Substitutions in a nanobody against a PqqD family protein

The nanobody studied here covers a surface of the PqqD family protein from Thermosulfurimonas marina where a short run of strands meets neighbouring helices. The strands offer exposed backbone for hydrogen bonding, and the helices present largely nonpolar side chains. Nothing reported here is measured: the structures are predictions, and every statement about binding is inferred from them.

The target sequence is MKLSRLAISDEGFVFDPETGNAYTVNETGLLVLKALREGKSPPEIAQALSEKYEISPGAALRDIEEFLEILRRYHLWEGKTDG

The starting nanobody is DVQLVESGGGLVQAGGSLRLSCAASGFTFDNYNDYWGRQAPGKGREWVSGITDDGRGTAYASSVKGRFTISRDNAKNTLYLQMNNLKPEDTALYYCVKVRLDKFVGIYRVDDFGYWGQGTQVTVSS

Folding the sequences together gives this model.
Amino acid sequence: MKLSRLAISDEGFVFDPETGNAYTVNETGLLVLKALREGKSPPEIAQALSEKYEISPGAALRDIEEFLEILRRYHLWEGKTDG
Amino acid sequence: DVQLVESGGGLVQAGGSLRLSCAASGFTFDNYNDYWGRQAPGKGREWVSGITDDGRGTAYASSVKGRFTISRDNAKNTLYLQMNNLKPEDTALYYCVKVRLDKFVGIYRVDDFGYWGQGTQVTVSS
Repeated sequence: MKLSRLAISDEGFVFDPETGNAYTVNETGLLVLKALREGKSPPEIAQALSEKYEISPGAALRDIEEFLEILRRYHLWEGKTDG
Repeated sequence: DVQLVESGGGLVQAGGSLRLSCAASGFTFDNYNDYWGRQAPGKGREWVSGITDDGRGTAYASSVKGRFTISRDNAKNTLYLQMNNLKPEDTALYYCVKVRLDKFVGIYRVDDFGYWGQGTQVTVSS
């Protein structure tokens, strides 16, 4: 799993030792990363965020799917070619 | 317009201390994680320390942990780096970086989304 190679601090600082890239995540981004590593689906994560923050499950899901696309573009999520 | 101005660098003997400041202007509603980075001559950029937008979380590179302390004063829009027990290998141009947290669920590559200062030179003589 590409997420397992990341060094993720509880404070939201993220380092990828394979590329040398540093990233930051906000509080919700950290929650999403941790939930993805636990195997939770985007809808499950969206529901959890909507219970903690003032956001609808639908809006949370859109934000999570954008987050995953960003991870993909940085080769941190399903970066291997499925072909 | 966002401006970041580093200060506090200089020449110091090994074992000495310096305190770097980064004055930020042009900000409202501060939603930025802050970082100090450095670049020694002939080397790539190295991340030194980071601090969360609320100041509650900090992180340090292993090379500086225990010697450097990052802090921020959001009322003054100022980031600090206290550097103690300086070593010649700490010689570098030190930059502050601000990364805007503009998404509800966000991940930001620091090199792509950071606002960067011009840097302040720290030179540690043996």

Residues are numbered sequentially along each chain, without an antibody numbering scheme. At the outset, the binder's CDR3 loop runs along the target strand from A22 to N26 and reaches the helices, while CDR1 and CDR2 lie against target F13 and T24. Every substitution is in the binder. Each mutant is made from and compared with the working design, the best one so far, and its substitutions are carried forward only if it improves on that design.

The first mutant, T58E, changes a CDR2 threonine that only grazes target E11 and F13. Predicted binding is about the same, and the threonine stays. The glutamate is equally peripheral, which probably explains why its charge makes little difference.

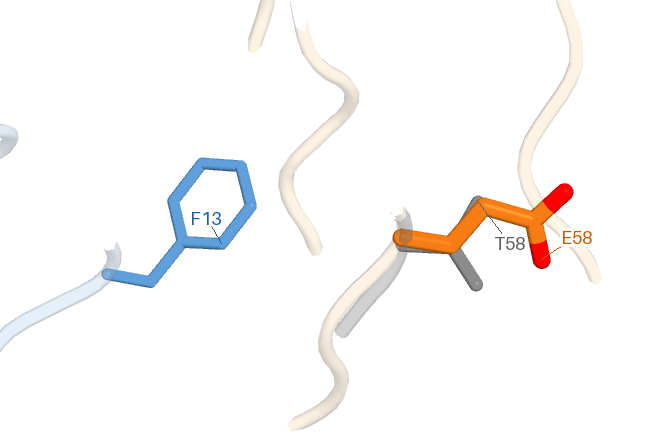
T58E near target F13, with the old side chain in gray, the new one in orange and target residues in blue. These views use one predicted model apiece and draw its polar contacts as dashes; a bond that most other predictions lack is treated as absent in the text.

R109P replaces a CDR3 arginine that lies against target N21, Y23 and Y74. This mutant is predicted to bind more tightly and becomes the working design. Proline keeps Y23 and Y74 and trades N21 for I70. Binder W47 also meets target F15, while the salt bridge from binder K103 to target E66 and the contact of binder I107 with target L71 disappear. A compact nonpolar ring plausibly suits this hydrophobic patch, and it may also stiffen the loop.

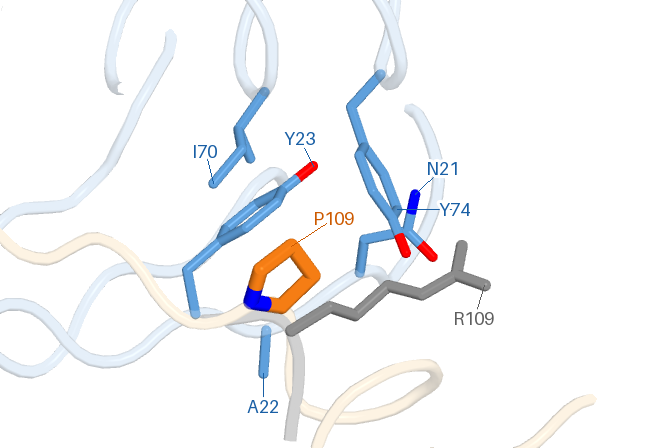
R109P among target N21, A22, Y23, I70 and Y74.

V105I and I107D are introduced together in CDR3. V105 rests on target T28, V32, D63 and F67, and I107 on Y23, V25, F67 and I70. The predicted effect is strongly negative, and no reliable binding arrangement emerges. Burying a charged aspartate among nonpolar residues is the likelier cause, although the larger side chain at 105 cannot be cleared.

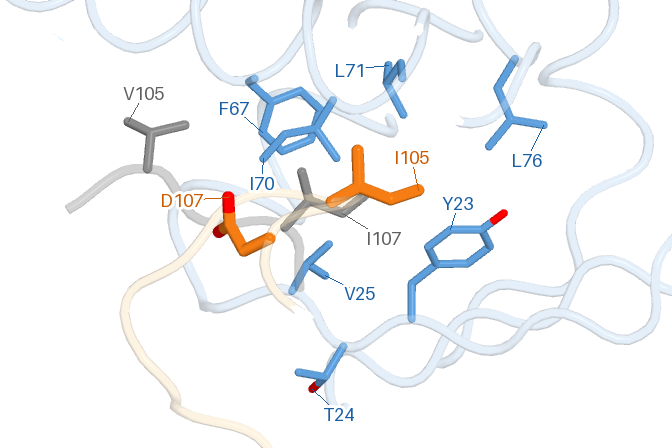
V105I and I107D laid onto the earlier design's pose, with target Y23, T24, V25, F67, I70, L71 and L76.

Another pair, T58Y and G106L, alters the peripheral threonine and a CDR3 glycine whose backbone hydrogen-bonds to target N26, including to its backbone. Predicted binding is much weaker, and the nanobody cannot be placed with confidence. Leucine may crowd the close approach to N26, but this mutant does not separate its effect from that of the tyrosine.

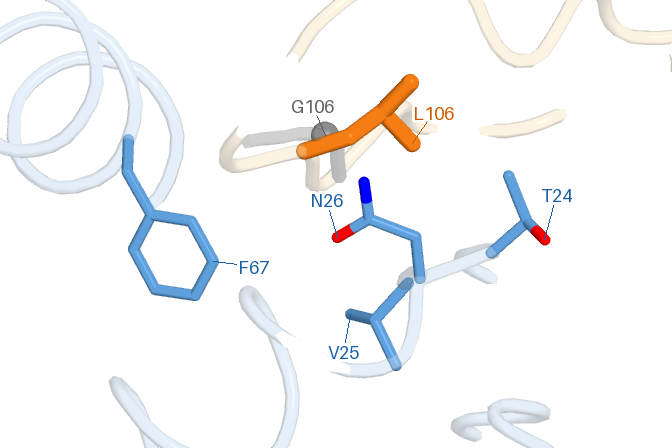
G106L with target T24, V25, N26 and F67.

G106I changes only the glycine paired with target N26. It is predicted to destabilize the complex greatly. Isoleucine presses against N26 and retains a hydrogen bond to it, but the backbone-to-backbone bond is gone. The return of the K103 salt bridge and a new bond from the binder's V105 backbone to target D63 do not compensate. The loop apparently cannot accommodate this side chain without shifting.

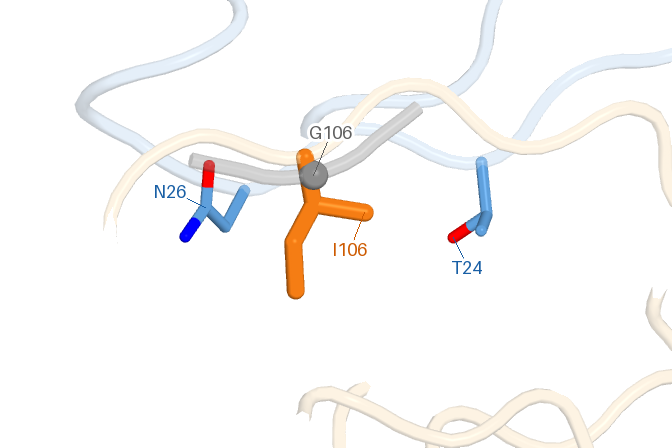
G106I beside target T24 and N26.

In P109W, tryptophan replaces the proline that contacts target Y23, I70 and Y74. The mutant is predicted to bind more weakly. Like the original arginine, tryptophan touches N21, Y23 and Y74 but misses I70. Binder T52 gains target E11 and binder I107 regains L71, yet the larger ring seems a poorer fit than proline.

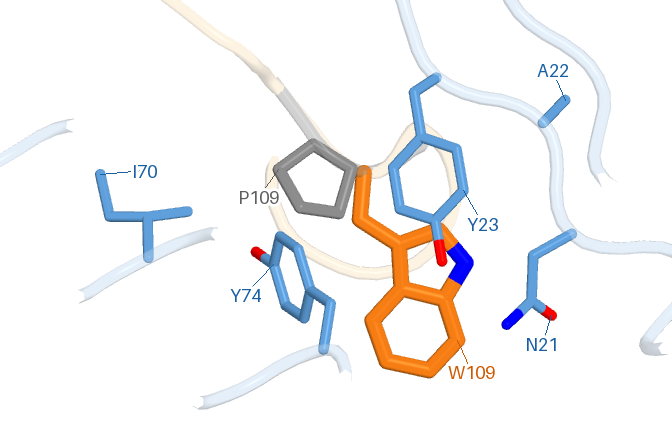
P109W among target N21, A22, Y23, I70 and Y74.

Y108F removes the hydroxyl from a CDR3 tyrosine that lies on target T24 and pairs with its backbone. The predicted effect is negative. Phenylalanine preserves both interactions, so the contacts do not explain the loss.

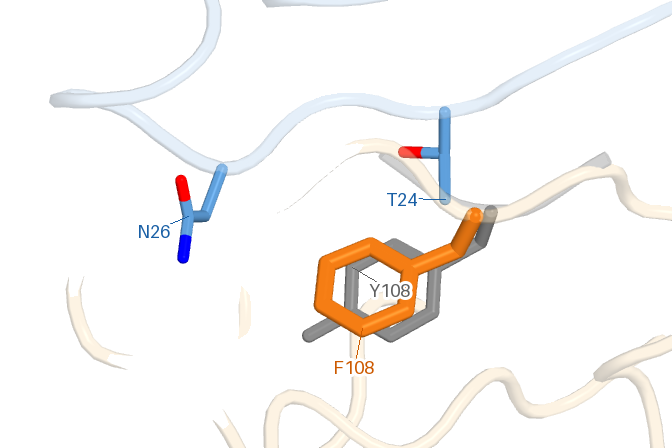
Y108F beside target T24 and N26.

P109H puts histidine in place of the proline on target Y23, I70 and Y74. Here predicted binding is weaker. Histidine touches Y23 and Y74, and both contacts and hydrogen-bonds to N21, but it too misses I70. The K103 salt bridge returns and binder W47 leaves target F15. Arginine, tryptophan and histidine thus all reach N21, which suggests that proline's contact with I70, or its constrained backbone, is worth more.

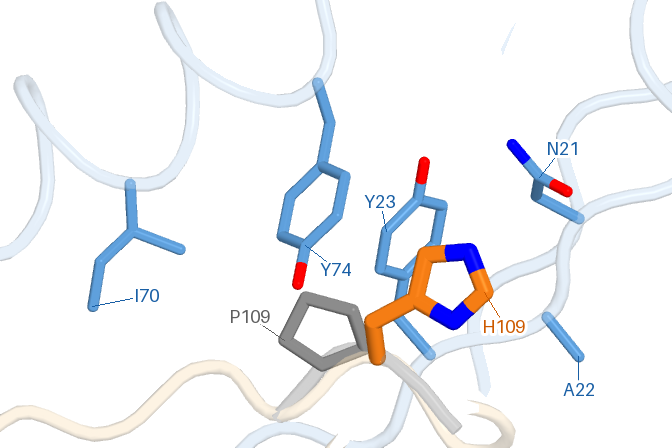
P109H among target N21, A22, Y23, I70 and Y74.

The next mutant combines F29Y, at a CDR1 position with no persistent target contact, and D112E, at a CDR3 aspartate that touches and hydrogen-bonds to target Y74. The pair is predicted to stabilize the complex, and both substitutions join R109P in the working design. Y29 still makes no lasting contact. E112 keeps the hydrogen bond to Y74 and adds a salt bridge to target R73, while binder V105 loses target T28. The longer reach of glutamate is a plausible reason for the gain, though neither substitution is tested alone.

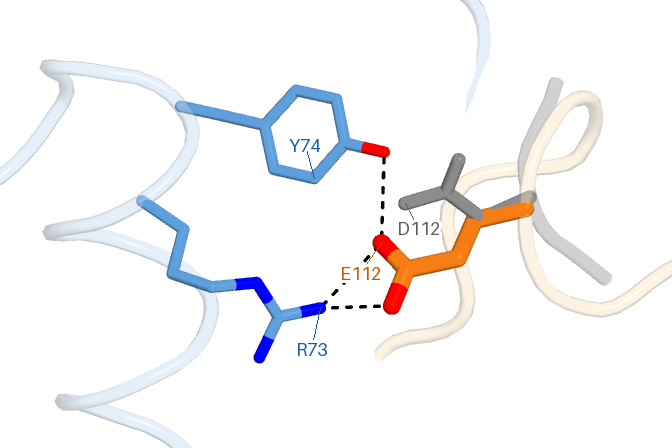
D112E with target R73 and Y74.

Y35Q accompanies G106Y in the following mutant. Y35, in CDR1, lies against target F13 and T24 and hydrogen-bonds to T24, while G106 pairs with N26. Predicted binding is far weaker, with no dependable model of the complex. Losing an aromatic ring beside F13 and adding one beside N26 could each be harmful, and their effects cannot be separated.

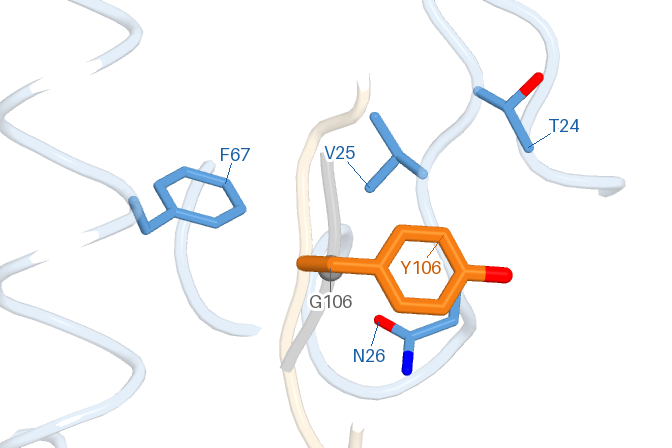
G106Y with target T24, V25, N26 and F67.

G106H places a polar ring at the glycine that bonds to target N26. The mutant is predicted to bind much more weakly, and its position on the target is uncertain. Since histidine and isoleucine both fare badly, the difficulty probably lies in space or backbone shape more than in polarity.

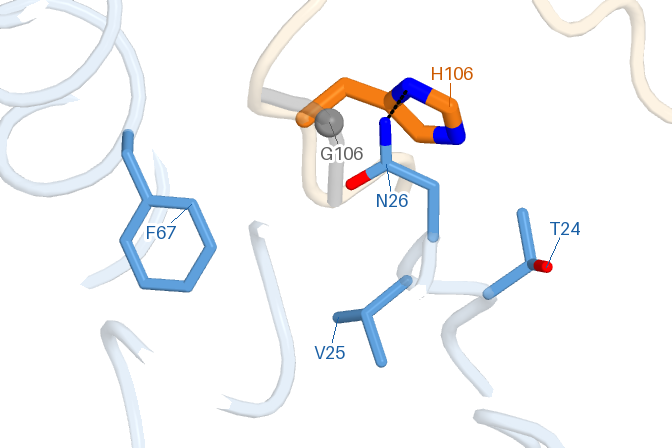
G106H with target T24, V25, N26 and F67.

Y108F is now made in the working design that carries F29Y and D112E, again at the tyrosine lying on and paired with target T24. This time the predicted effect is strongly negative. The T24 interactions persist, and binder V105 even regains target T28. The hydroxyl appears to matter in both backgrounds, perhaps by supporting the loop's shape, but the interface contacts give no reason.

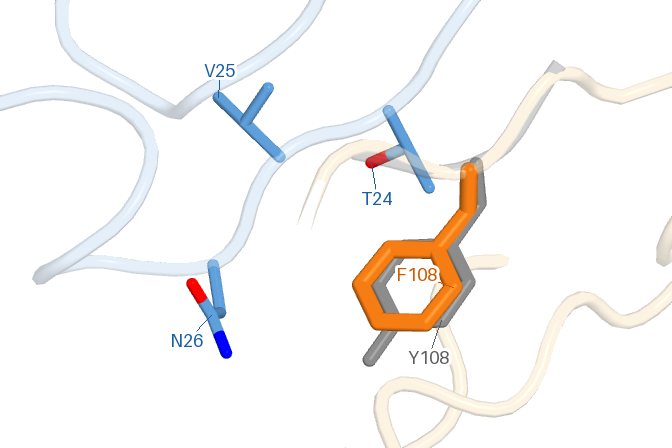
Y108F beside target T24, V25 and N26.

With G106T, the glycine paired with target N26 becomes a small, branched, polar residue. Predicted binding is much weaker, and no convincing placement is found. Threonine's ability to hydrogen-bond does not seem to offset the cost of a side chain here.

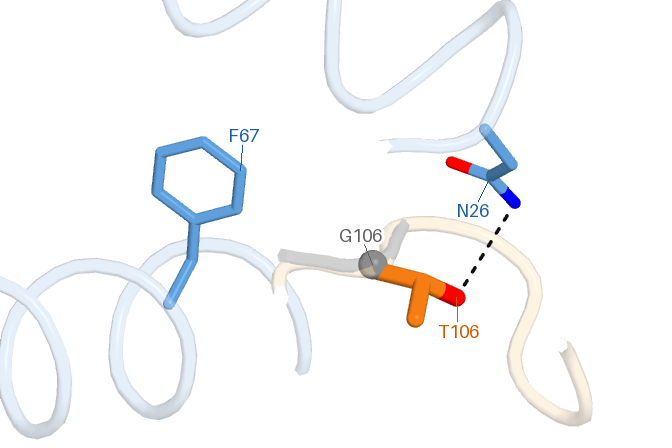
G106T near target N26 and F67.

F104Y is then combined with Y108F. F104, in CDR3, lies against target T28, Y53 and I55 and hydrogen-bonds through its backbone to N26 and T28, while Y108 pairs with T24. Together they are predicted to destabilize the complex severely. Y104 keeps the backbone bonds but loses the side-chain contacts, and F108 stays on T24. Binder N33, Y35 and V99 each lose an interaction with T24, while N33, T52 and V105 gain contacts with target F13, E11 and T28, respectively. Because Y108F alone already causes a large predicted loss, the share due to F104Y is unknown.

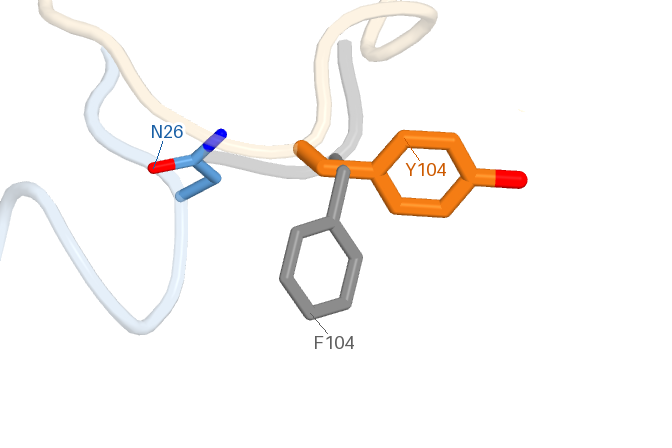
F104Y near target N26, with the old binder laid onto the new pose.

G106A adds just a methyl group to the glycine bonded to target N26. The mutant is predicted to bind far more weakly. Its hydrogen bonds to N26 survive, and binder T52, K103 and V105 gain interactions with target E11, E66 and D63, respectively, so the contacts do not account for the result. Taken with the other variants at 106, it suggests that the loop needs either the tight fit or a backbone conformation that glycine allows.

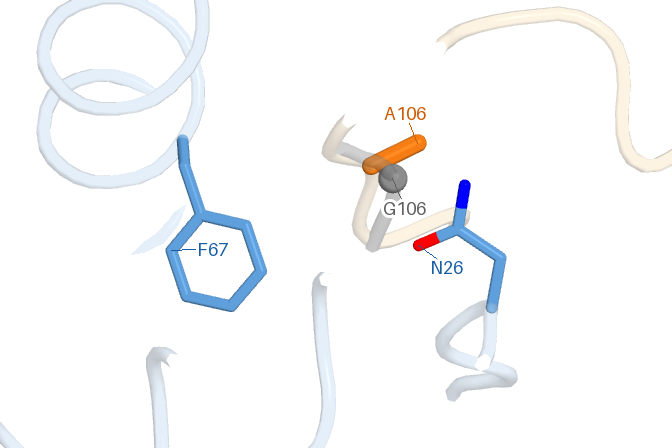
G106A near target N26 and F67.

F104S removes the ring that rests on target T28, Y53 and I55. Predicted binding is essentially unchanged, and the working design keeps phenylalanine. Serine loses those side-chain contacts but preserves the backbone bonds to N26 and T28. The ring therefore seems to contribute little despite the surface it covers.

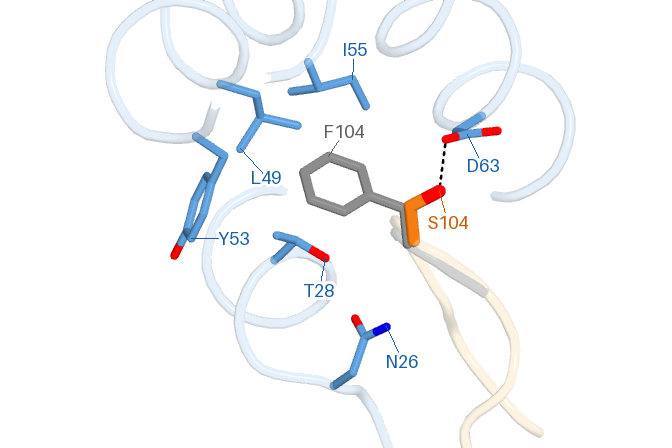
F104S with target N26, T28, L49, Y53, I55 and D63.

N33R lengthens a CDR1 asparagine that hydrogen-bonds to target T24. Predicted binding is stronger, and the substitution enters the working design. Arginine gives up the hydrogen bond and lies against both F13 and T24, while binder Y35 no longer packs against T24 and binder W47 leaves target F15. No salt bridge appears, so the gain probably comes from the long side chain covering the strand surface.

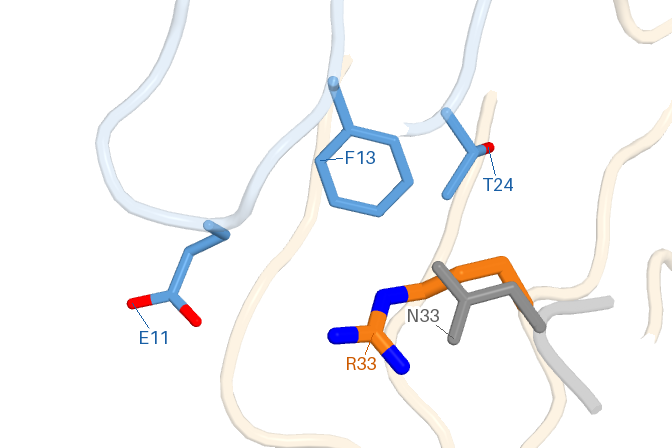
N33R with target E11, F13 and T24.

The best design overall carries F29Y, N33R, R109P and D112E. It is predicted to bind much more tightly than the starting nanobody, and its interface is modelled with confidence.

Its sequence is DVQLVESGGGLVQAGGSLRLSCAASGFTYDNYRDYWGRQAPGKGREWVSGITDDGRGTAYASSVKGRFTISRDNAKNTLYLQMNNLKPEDTALYYCVKVRLDKFVGIYPVDEFGYWGQGTQVTVSS

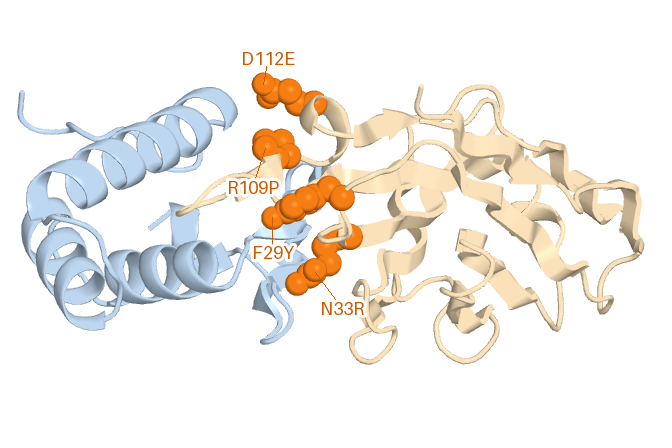
The final complex, with the target in pale blue, the binder in pale orange and side chains that differ from the start as orange spheres.

On this target, the predictions favor a CDR3 whose backbone pairs with the exposed strand, joining binder G106, Y108 and V110 to target N26, T24 and A22. Position 106 should remain glycine, since even alanine carries a large predicted cost, and position 108 should keep tyrosine over phenylalanine. Nonpolar side chains at binder 105 and 107 cover the patch around target V25, V32, F67 and I70, where a buried charge is probably best avoided. At 109, proline against target Y23, I70 and Y74 is preferred to arginine, tryptophan or histidine.

Around this core, the predictions favor arginine at binder 33 across target F13 and T24, alongside Y35, whose own contribution is not isolated. They also favor glutamate at 112, within reach of target R73 and Y74, although that evidence is shared with F29Y. Binder position 58 tolerates glutamate and position 104 tolerates serine, so these side chains appear to matter less than the backbone pairing and the close fit beside it.